A hydrogenase maturation protease from an Anaerolineales bacterium presents a mixed chemical problem. At the site considered here, a helical binder must cover leucines, prolines and aromatic rings while accommodating glutamates and the polar backbone of a loop.

Target sequence: MNKDRKLVIACGNSLRQDDGAGLLLAAGLAGYWQARGLLADHVQTQQLVPELALAIAKPAVAEVWFVDCRVARAEDDRGLALQPVLTGTPSPALGHQLAPATLLWYARELFDKRSPAEQPVGWQLTIPGFAFGHGETLSPTCQAILDDALRQFQIGCGPFALTGWEERHRA

Starting binder, 79 residues: NEAEELEEMKEELKKLVKKLAKLLKEVKELKKEKKDDDDDDDDDEEEELKRYAAAIRKLMEEIFVAMYEIVLMIRKLKQ

Predicted structure:
Amino acid sequence: MNKDRKLVIACGNSLRQDDGAGLLLAAGLAGYWQARGLLADHVQTQQLVPELALAIAKPAVAEVWFVDCRVARAEDDRGLALQPVLTGTPSPALGHQLAPATLLWYARELFDKRSPAEQPVGWQLTIPGFAFGHGETLSPTCQAILDDALRQFQIGCGPFALTGWEERHRA
Amino acid sequence: NEAEELEEMKEELKKLVKKLAKLLKEVKELKKEKKDDDDDDDDDEEEELKRYAAAIRKLMEEIFVAMYEIVLMIRKLKQ
Repeated sequence: MNKDRKLVIACGNSLRQDDGAGLLLAAGLAGYWQARGLLADHVQTQQLVPELALAIAKPAVAEVWFVDCRVARAEDDRGLALQPVLTGTPSPALGHQLAPATLLWYARELFDKRSPAEQPVGWQLTIPGFAFGHGETLSPTCQAILDDALRQFQIGCGPFALTGWEERHRA
Repeated sequence: NEAEELEEMKEELKKLVKKLAKLLKEVKELKKEKKDDDDDDDDDEEEELKRYAAAIRKLMEEIFVAMYEIVLMIRKLKQ
């Protein structure tokens, strides 16, 4: 079976200012791949939920991209961040929140019939947020970061180049 | 044995997750019908959505408890 689809899972709340920025970033990312003839599916949610494990485990899914907003660590924390999603048995926790690593682990354990080498690779892409009050309007700082990312996608700059991934991980 | 019990726990969790996916799909379809019928504030439709919401909340709690118990069992078996 051809393993060629990218699944983009966007998390955020558009009614909490910058917390909605990941939803917009994810739409742009999916569009970037679609414009290049690649298969990219896009799902939005406020929080990761267990039934997403079914989508992740579909055999055609090669990559899962978790796109979210993070709380900026400082006023100068203005870059998008990209990190692989590490897998392994999660720590036991009673709660109603799922992390990307936990969801990916459950998808593999419960539904994915593929060998480990054929299972999807997970990525987490985050945009820094600076305001989280009530409202649909992004802060000016977050809006500027988002606008630049979307513009870079439109001119052909993908997520690895945009975040400087290869420069940081040059062998 | 404990390895068999773990697999049974995983099978049960699979059923719960598939049930959640089905309920979420049904709610999505119900909301499409309500949108098409616009301006009909029928209390029966609102009550049906509330029943779905309650069922989904209960199912989510069952799923998270099952997830927790599975992780505990896996860690126990690694000992």

All structures and outcomes are computed rather than measured, with each effect on binding inferred from a model's assessment of the interface. The binder's first helix lies against the target's helical residues around Pro50 and Phe111, and its second reaches along the loop from Thr89 to Leu98. Each trial mutates the incumbent, the best design so far, and is compared with it. Mutated residues always belong to the binder.

Trial 1 is Ala21Lys, in the first helix, where alanine rests against the target's Glu51. The mutation is predicted to make the binder bind far worse. The model cannot place it reliably on the target. Lysine could in principle pair with glutamate, but there may be no room for so long a side chain.

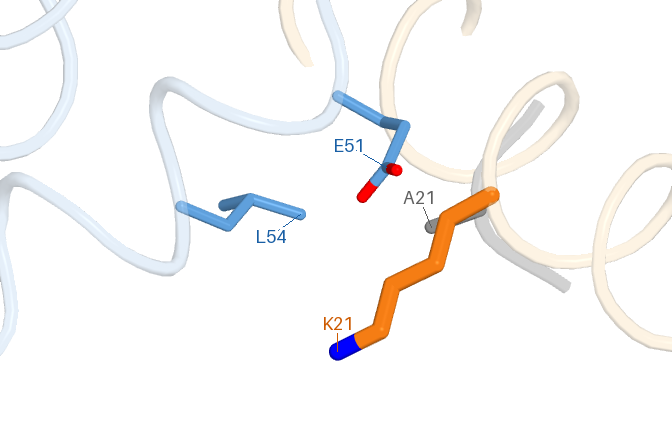
Ala21Lys near the target's Glu51 and Leu54, with the old side chain gray, the new one orange and target residues blue. Throughout, dashed lines are the polar contacts of just the one model drawn; a bond that most other predictions lack is treated as absent in the text.

Trial 2 is Lys14Phe. This first-helix lysine touches the target's Leu110 and Phe111, hydrogen-bonds to the Leu110 backbone and sits near the like charge of Lys113. The computed verdict is worsened binding. Phenylalanine meets Leu54 and Phe111 but cannot make the hydrogen bond, while the binder's Leu13 leaves Leu110 and its Lys18 leaves Phe111. Those losses probably outweigh the new nonpolar contact.

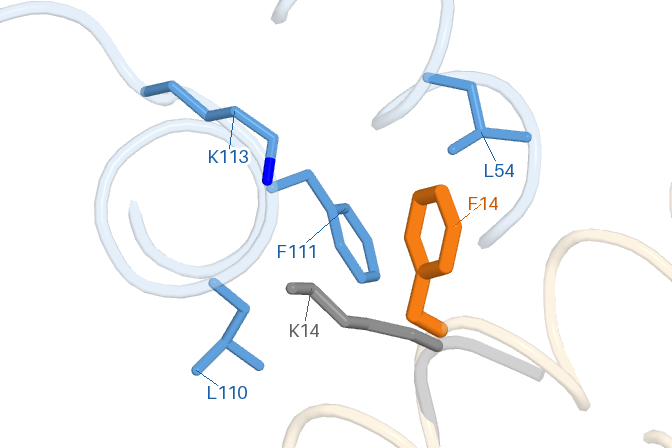
Lys14Phe beside the target's Leu54, Leu110, Phe111 and Lys113.

Trial 3, Lys14Phe/Tyr68Ala, repeats that mutation and replaces a second-helix tyrosine lying on the target's Pro92, Ala93 and Leu94. Scoring suggests much poorer binding. Phe14 makes the same contacts as before, and Ala68 only grazes the target's Pro92 and Tyr106. Since Lys14Phe alone costs less, uncovering the loop likely adds to the damage.

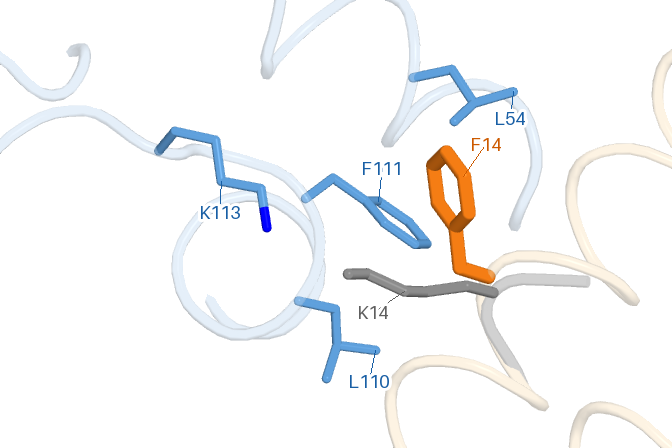
Lys14Phe with the target's Leu54, Leu110, Phe111 and Lys113.

Trial 4 is Val71Ile/Ile74Leu, in the second helix. Valine touches the target's Pro90 and Pro92, and isoleucine touches Trp105. This variant is expected to bind about as tightly as the incumbent, which stays. Ile71 additionally reaches the target's Tyr106, and Leu74 keeps Trp105. Together, these similar aliphatic side chains seem to do much the same job.

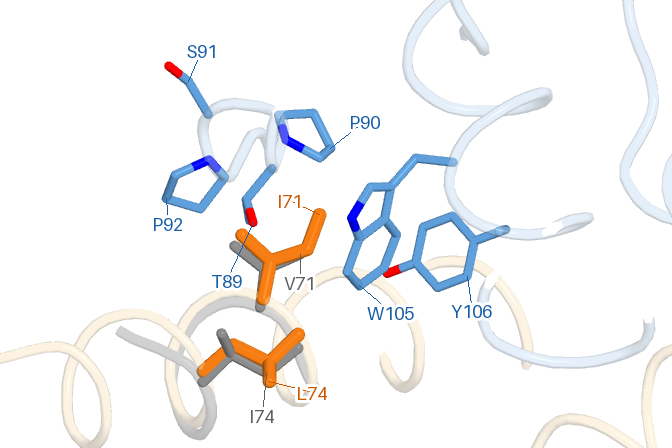
Val71Ile/Ile74Leu by the target's Pro90, Pro92, Trp105 and Tyr106.

Trial 5, Lys14Tyr/Ala21Tyr, replaces the lysine on the target's Leu110 and Phe111 and the alanine on Glu51. The pair is predicted to make binding far worse. No dependable complex emerges. Two large rings may crowd the first helix away from the target, though their effects cannot be separated.

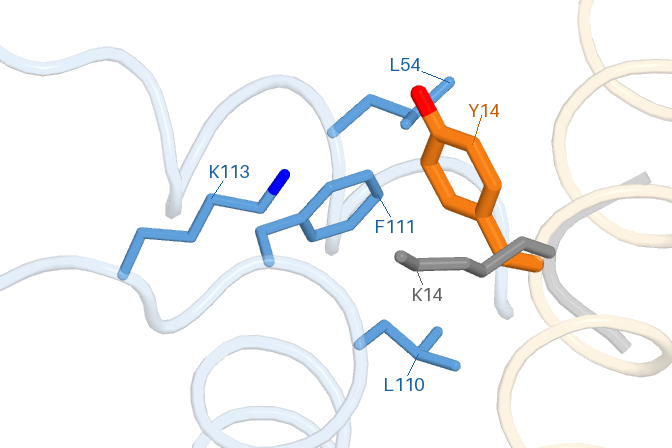
Lys14Tyr near the target's Leu54, Leu110, Phe111 and Lys113.

Trial 6 is Ala21Glu/Leu72Tyr. The alanine faces the target's Glu51, and the second-helix leucine touches Pro92. The modelled verdict is sharply worsened binding, with the binder's placement left uncertain. Glu21 would bring both bulk and a like charge to Glu51, a plausible cause, but Tyr72 may also contribute.

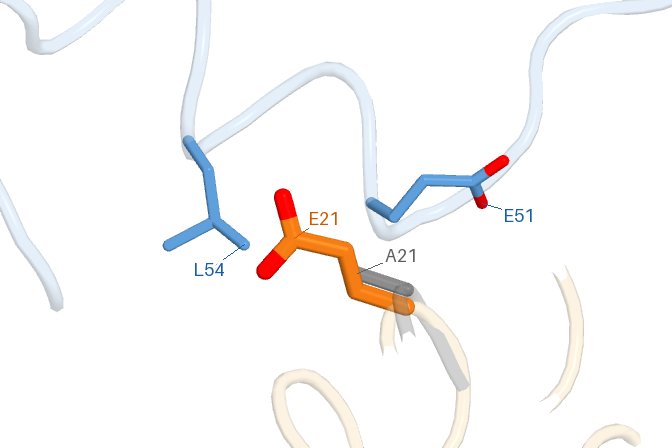
Ala21Glu near the target's Glu51 and Leu54.

Trial 7 is Val17Trp. This first-helix valine nestles among the target's Pro50, Glu51, Leu54 and Phe111. Scoring predicts much poorer binding. The model finds no convincing arrangement for the two chains, probably because the indole is too large for the hollow that valine occupies.

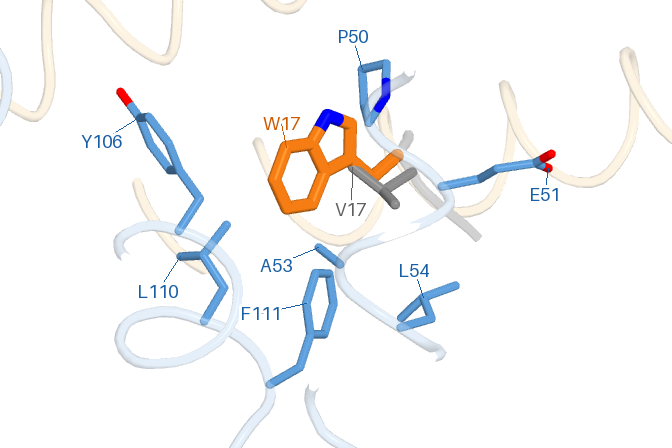
Val17Trp among the target's Pro50, Glu51, Leu54 and Phe111.

Trial 8, Leu72Ile, changes a leucine whose only target partner is Pro92. The variant is predicted to bind about as tightly as the incumbent and is not kept. Isoleucine also touches Pro92, so this contact appears indifferent to where the side chain branches.

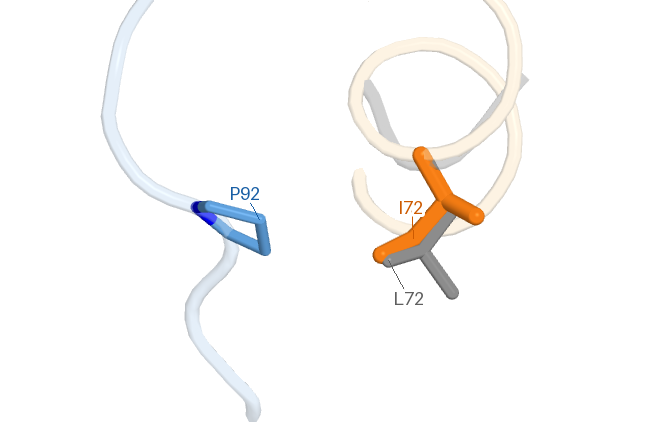
Leu72Ile beside the target's Pro92.

Trial 9 is Phe64Met/Leu72Lys. The phenylalanine, in the second helix, contacts the target's Pro50, Gly95, His96 and Leu98, while the leucine touches Pro92. These mutations make the binder bind far worse in the prediction. Lys72 still reaches Pro92, but Met64 merely brushes Pro50, Leu94, His96 and Leu98, and the binder's Leu20 loses Glu51. A flexible chain probably fills this space less well than a flat ring, although neither mutation is tested alone.

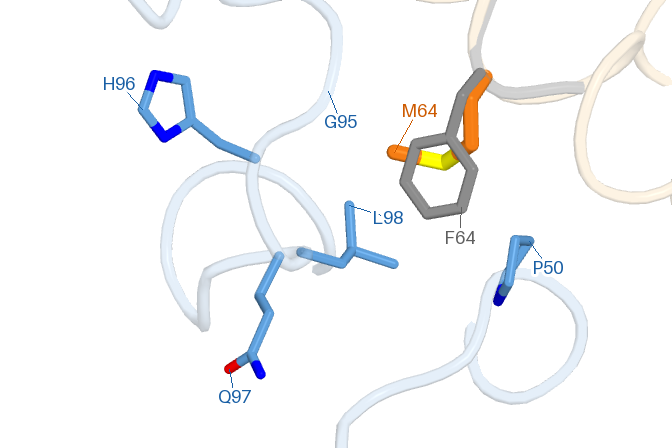
Phe64Met by the target's Pro50, Gly95, His96 and Leu98.

Trial 10 is Leu20Phe, at a first-helix leucine against the target's Pro50 and Glu51. The computed verdict is that binding worsens. The ring keeps both partners and adds Val49, but the binder's Phe64 loses Pro50. Extra bulk here may disturb the way both helices share that proline.

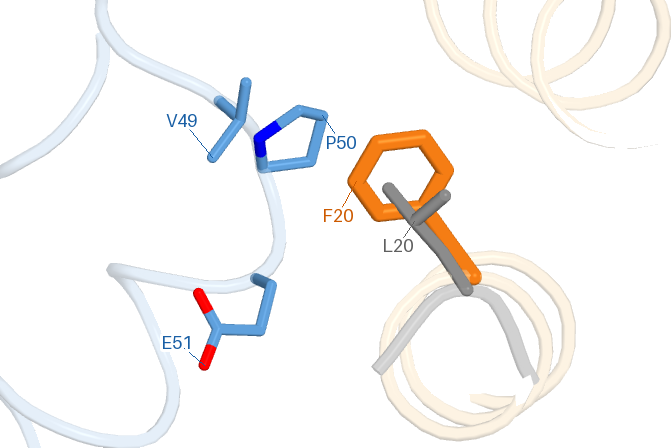
Leu20Phe beside the target's Val49, Pro50 and Glu51.

Trial 11, Ala21Leu, returns to the alanine against the target's Glu51. Scoring suggests far poorer binding. Leucine touches Glu51 and Leu54, while the binder's Val17 loses its hold on Leu54. With both a charged and a nonpolar replacement faring badly on their own, size is the likely problem at position 21.

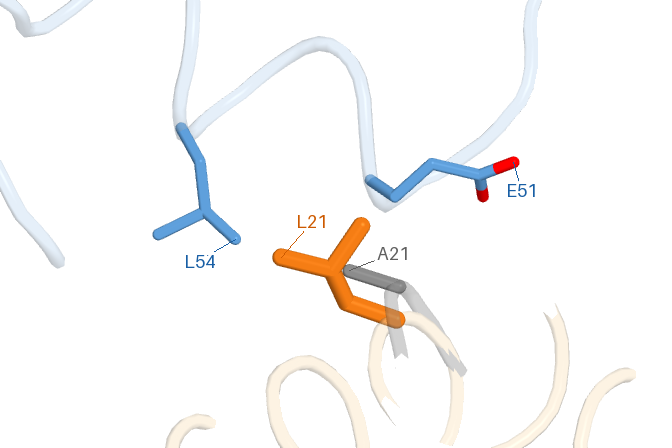
Ala21Leu against the target's Glu51 and Leu54.

Trial 12 is Lys14Glu/Leu24Met. The lysine hydrogen-bonds to the target's Leu110 near Lys113, and the leucine, farther along the first helix, touches Glu51. This variant is expected to bind less tightly than the incumbent. Met24 preserves the Glu51 contact, whereas Glu14 retains only Phe111 and the binder's Lys18 loses that ring. The contact changes point toward position 14.

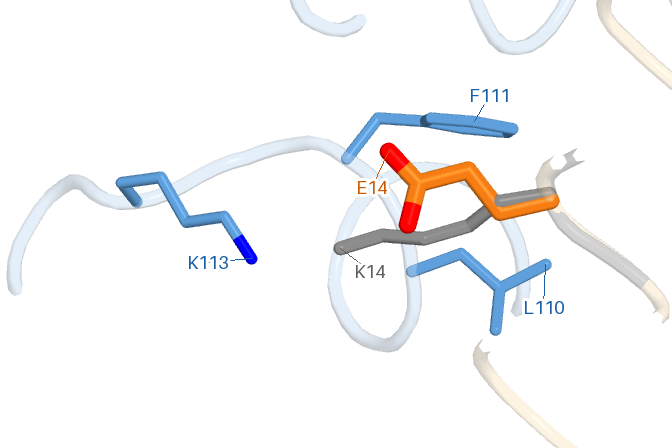
Lys14Glu near the target's Leu110, Phe111 and Lys113.

Trial 13 is Lys14Glu alone, replacing the same lysine on the target's Leu110 and Phe111. The mutation is predicted to make binding worse. Glu14 again touches only Phe111, forming no salt bridge with the target's Lys113, and the binder's Lys18 again disengages. Charge reversal thus suffices for a loss. Like phenylalanine, glutamate probably cannot match lysine's combination of a long nonpolar stem and a hydrogen-bond donor.

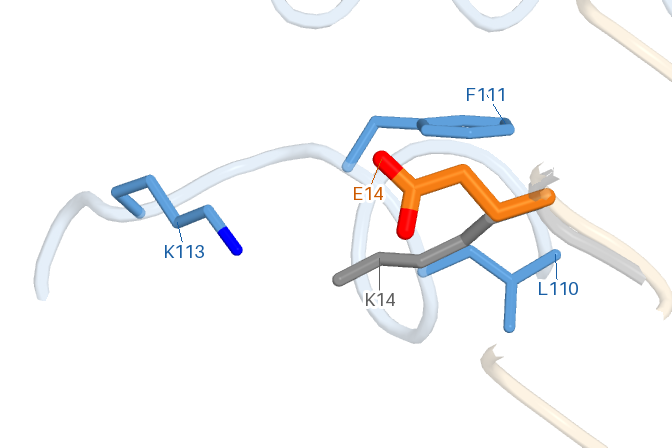
Lys14Glu alone, with the target's Leu110, Phe111 and Lys113.

Trial 14, Phe64Arg, replaces the ring set among the target's Pro50, Gly95, His96 and Leu98. The verdict from the model is greatly worsened binding, and no trustworthy binding geometry results. Arginine likely brings a charge that is costly to bury and, like methionine, lacks the ring's shape.

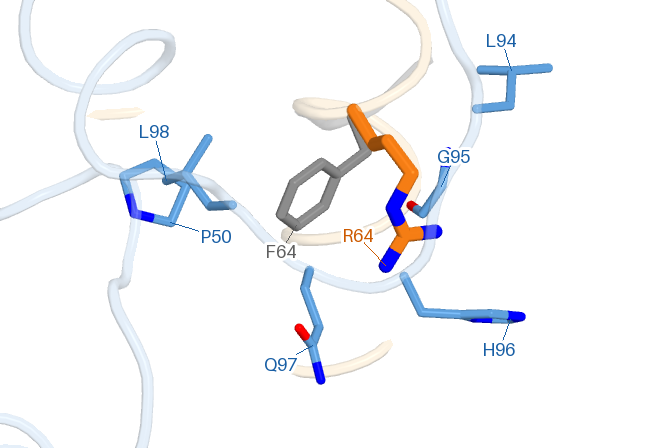
Phe64Arg near the target's Pro50, Gly95, His96 and Leu98.

Trial 15 is Lys10Arg. This first-helix lysine forms a salt bridge with the target's Glu109 and leans on Leu110. Scoring suggests poorer binding. Arginine keeps both interactions and lies more closely along Glu109, so the contacts do not explain the decline.

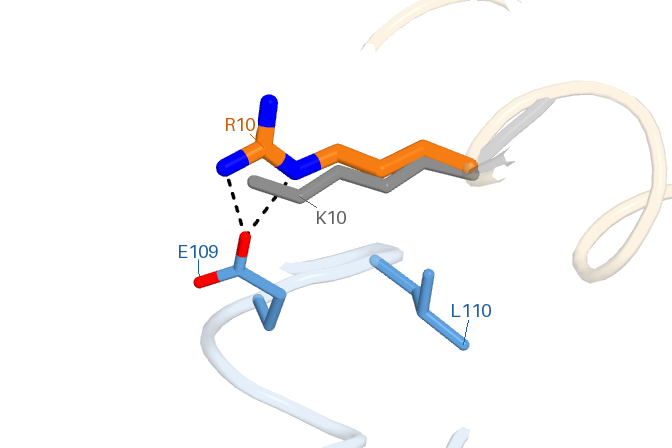
Lys10Arg beside the target's Glu109 and Leu110.

Trial 16, Val17Ile, revisits the valine surrounded by the target's Pro50, Glu51, Leu54 and Phe111. The variant is predicted to bind more tightly and becomes the incumbent. Isoleucine has the same partners. Its extra carbon probably fills a little spare space in a hollow that cannot take tryptophan.

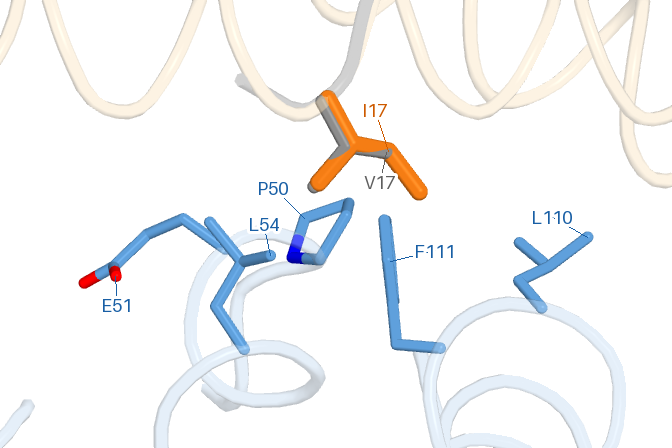
Val17Ile among the target's Pro50, Glu51, Leu54 and Phe111.

Trial 17 adds Val71Tyr/Arg75Leu to the Ile17 design. Valine touches the target's Pro90 and Pro92, while the second-helix arginine touches Pro92 and hydrogen-bonds to the Pro90 backbone. The pair makes the binder bind better in the prediction and is carried forward. Tyr71 contacts only Pro92, and Leu75 has no lasting partner. Elsewhere the binder's Phe64 gains Ala93, Ile70 gains Tyr106 and Ile74 gains Pro90, although Phe64 loses Gly95 and Tyr68 loses Ala93. A reseating of the second helix may explain the gain, which cannot be assigned to either mutation.

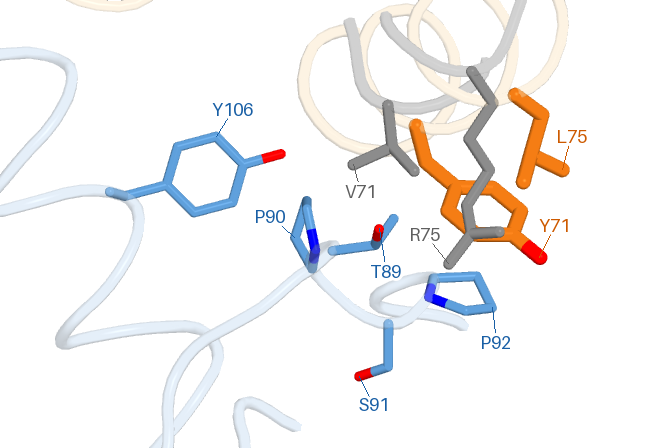
Val71Tyr/Arg75Leu along the target's Thr89, Pro90, Ser91 and Pro92, with Tyr106.

Trial 18 is Tyr71Pro/Leu75Arg, replacing the tyrosine on the target's Pro92 and the leucine without a stable partner. The computed verdict is improved binding, and this becomes the incumbent. Pro71 fits against Pro90, Ser91 and Pro92, while the restored Arg75 only skims Pro92. The binder's Leu72 regains Pro92, and its Met67 leaves Pro50 and forms a backbone-to-backbone hydrogen bond with the target's Ala93. Proline cannot donate the usual helical hydrogen bond to the residue four places earlier, which may free the Met67 carbonyl for the target's loop.

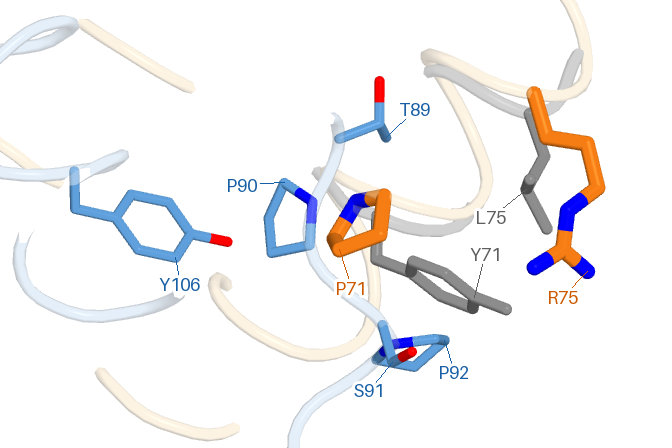
Tyr71Pro/Leu75Arg along the target's Thr89, Pro90, Ser91 and Pro92, with Tyr106.

The overall best design is this last one, Val17Ile/Val71Pro relative to the start. It has a confidently modelled interface and is predicted to bind far better than the starting binder. Because Arg75 is restored, its advantage over the trial 16 design comes down to the proline.

Final sequence: NEAEELEEMKEELKKLIKKLAKLLKEVKELKKEKKDDDDDDDDDEEEELKRYAAAIRKLMEEIFVAMYEIPLMIRKLKQ

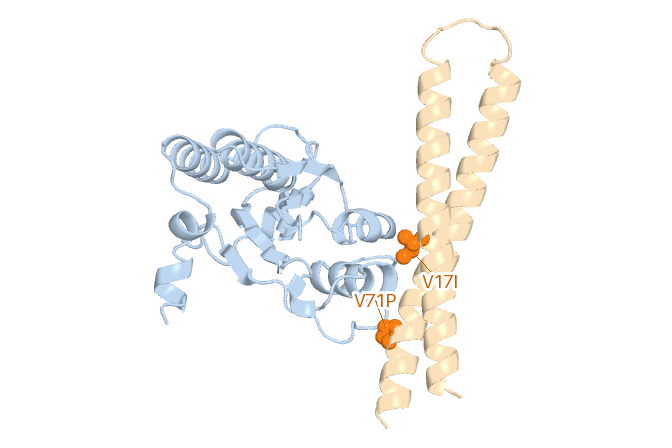
The final complex, with the target pale blue, the binder pale orange and the side chains that differ from the start as orange spheres.

On the binder's first helix, the predictions favor a close fit with little added bulk. Position 17 does best with isoleucine against the target's Pro50, Leu54 and Phe111, with leucine at 20 and alanine at 21 facing Glu51. Lysine is preferred at 10, where it pairs with the target's Glu109, and at 14, although in the final model Lys14 touches only Phe111 and no longer makes its hydrogen bond.

On the second helix, they favor rings against the target's loop: Phe64 among Pro50, Ala93, His96 and Leu98, Tyr68 over Pro92 and Leu94, and Pro71 along Pro90 to Pro92. The binder's Ile70 and Ile74 cover the target's Trp105, and hydrogen bonds run from its Glu61 to His96, Met67 to Ala93 and Lys78 to Thr89. Similar aliphatic residues appear acceptable at 72 and 74, and the original hydrogen bond from Arg75 seems dispensable.

The predictions disfavor enlarging Ala21, placing the tested aromatics at 14, 17 or 20, reversing the charge at 14, putting arginine at 10, and giving up the rings at 64 or 68.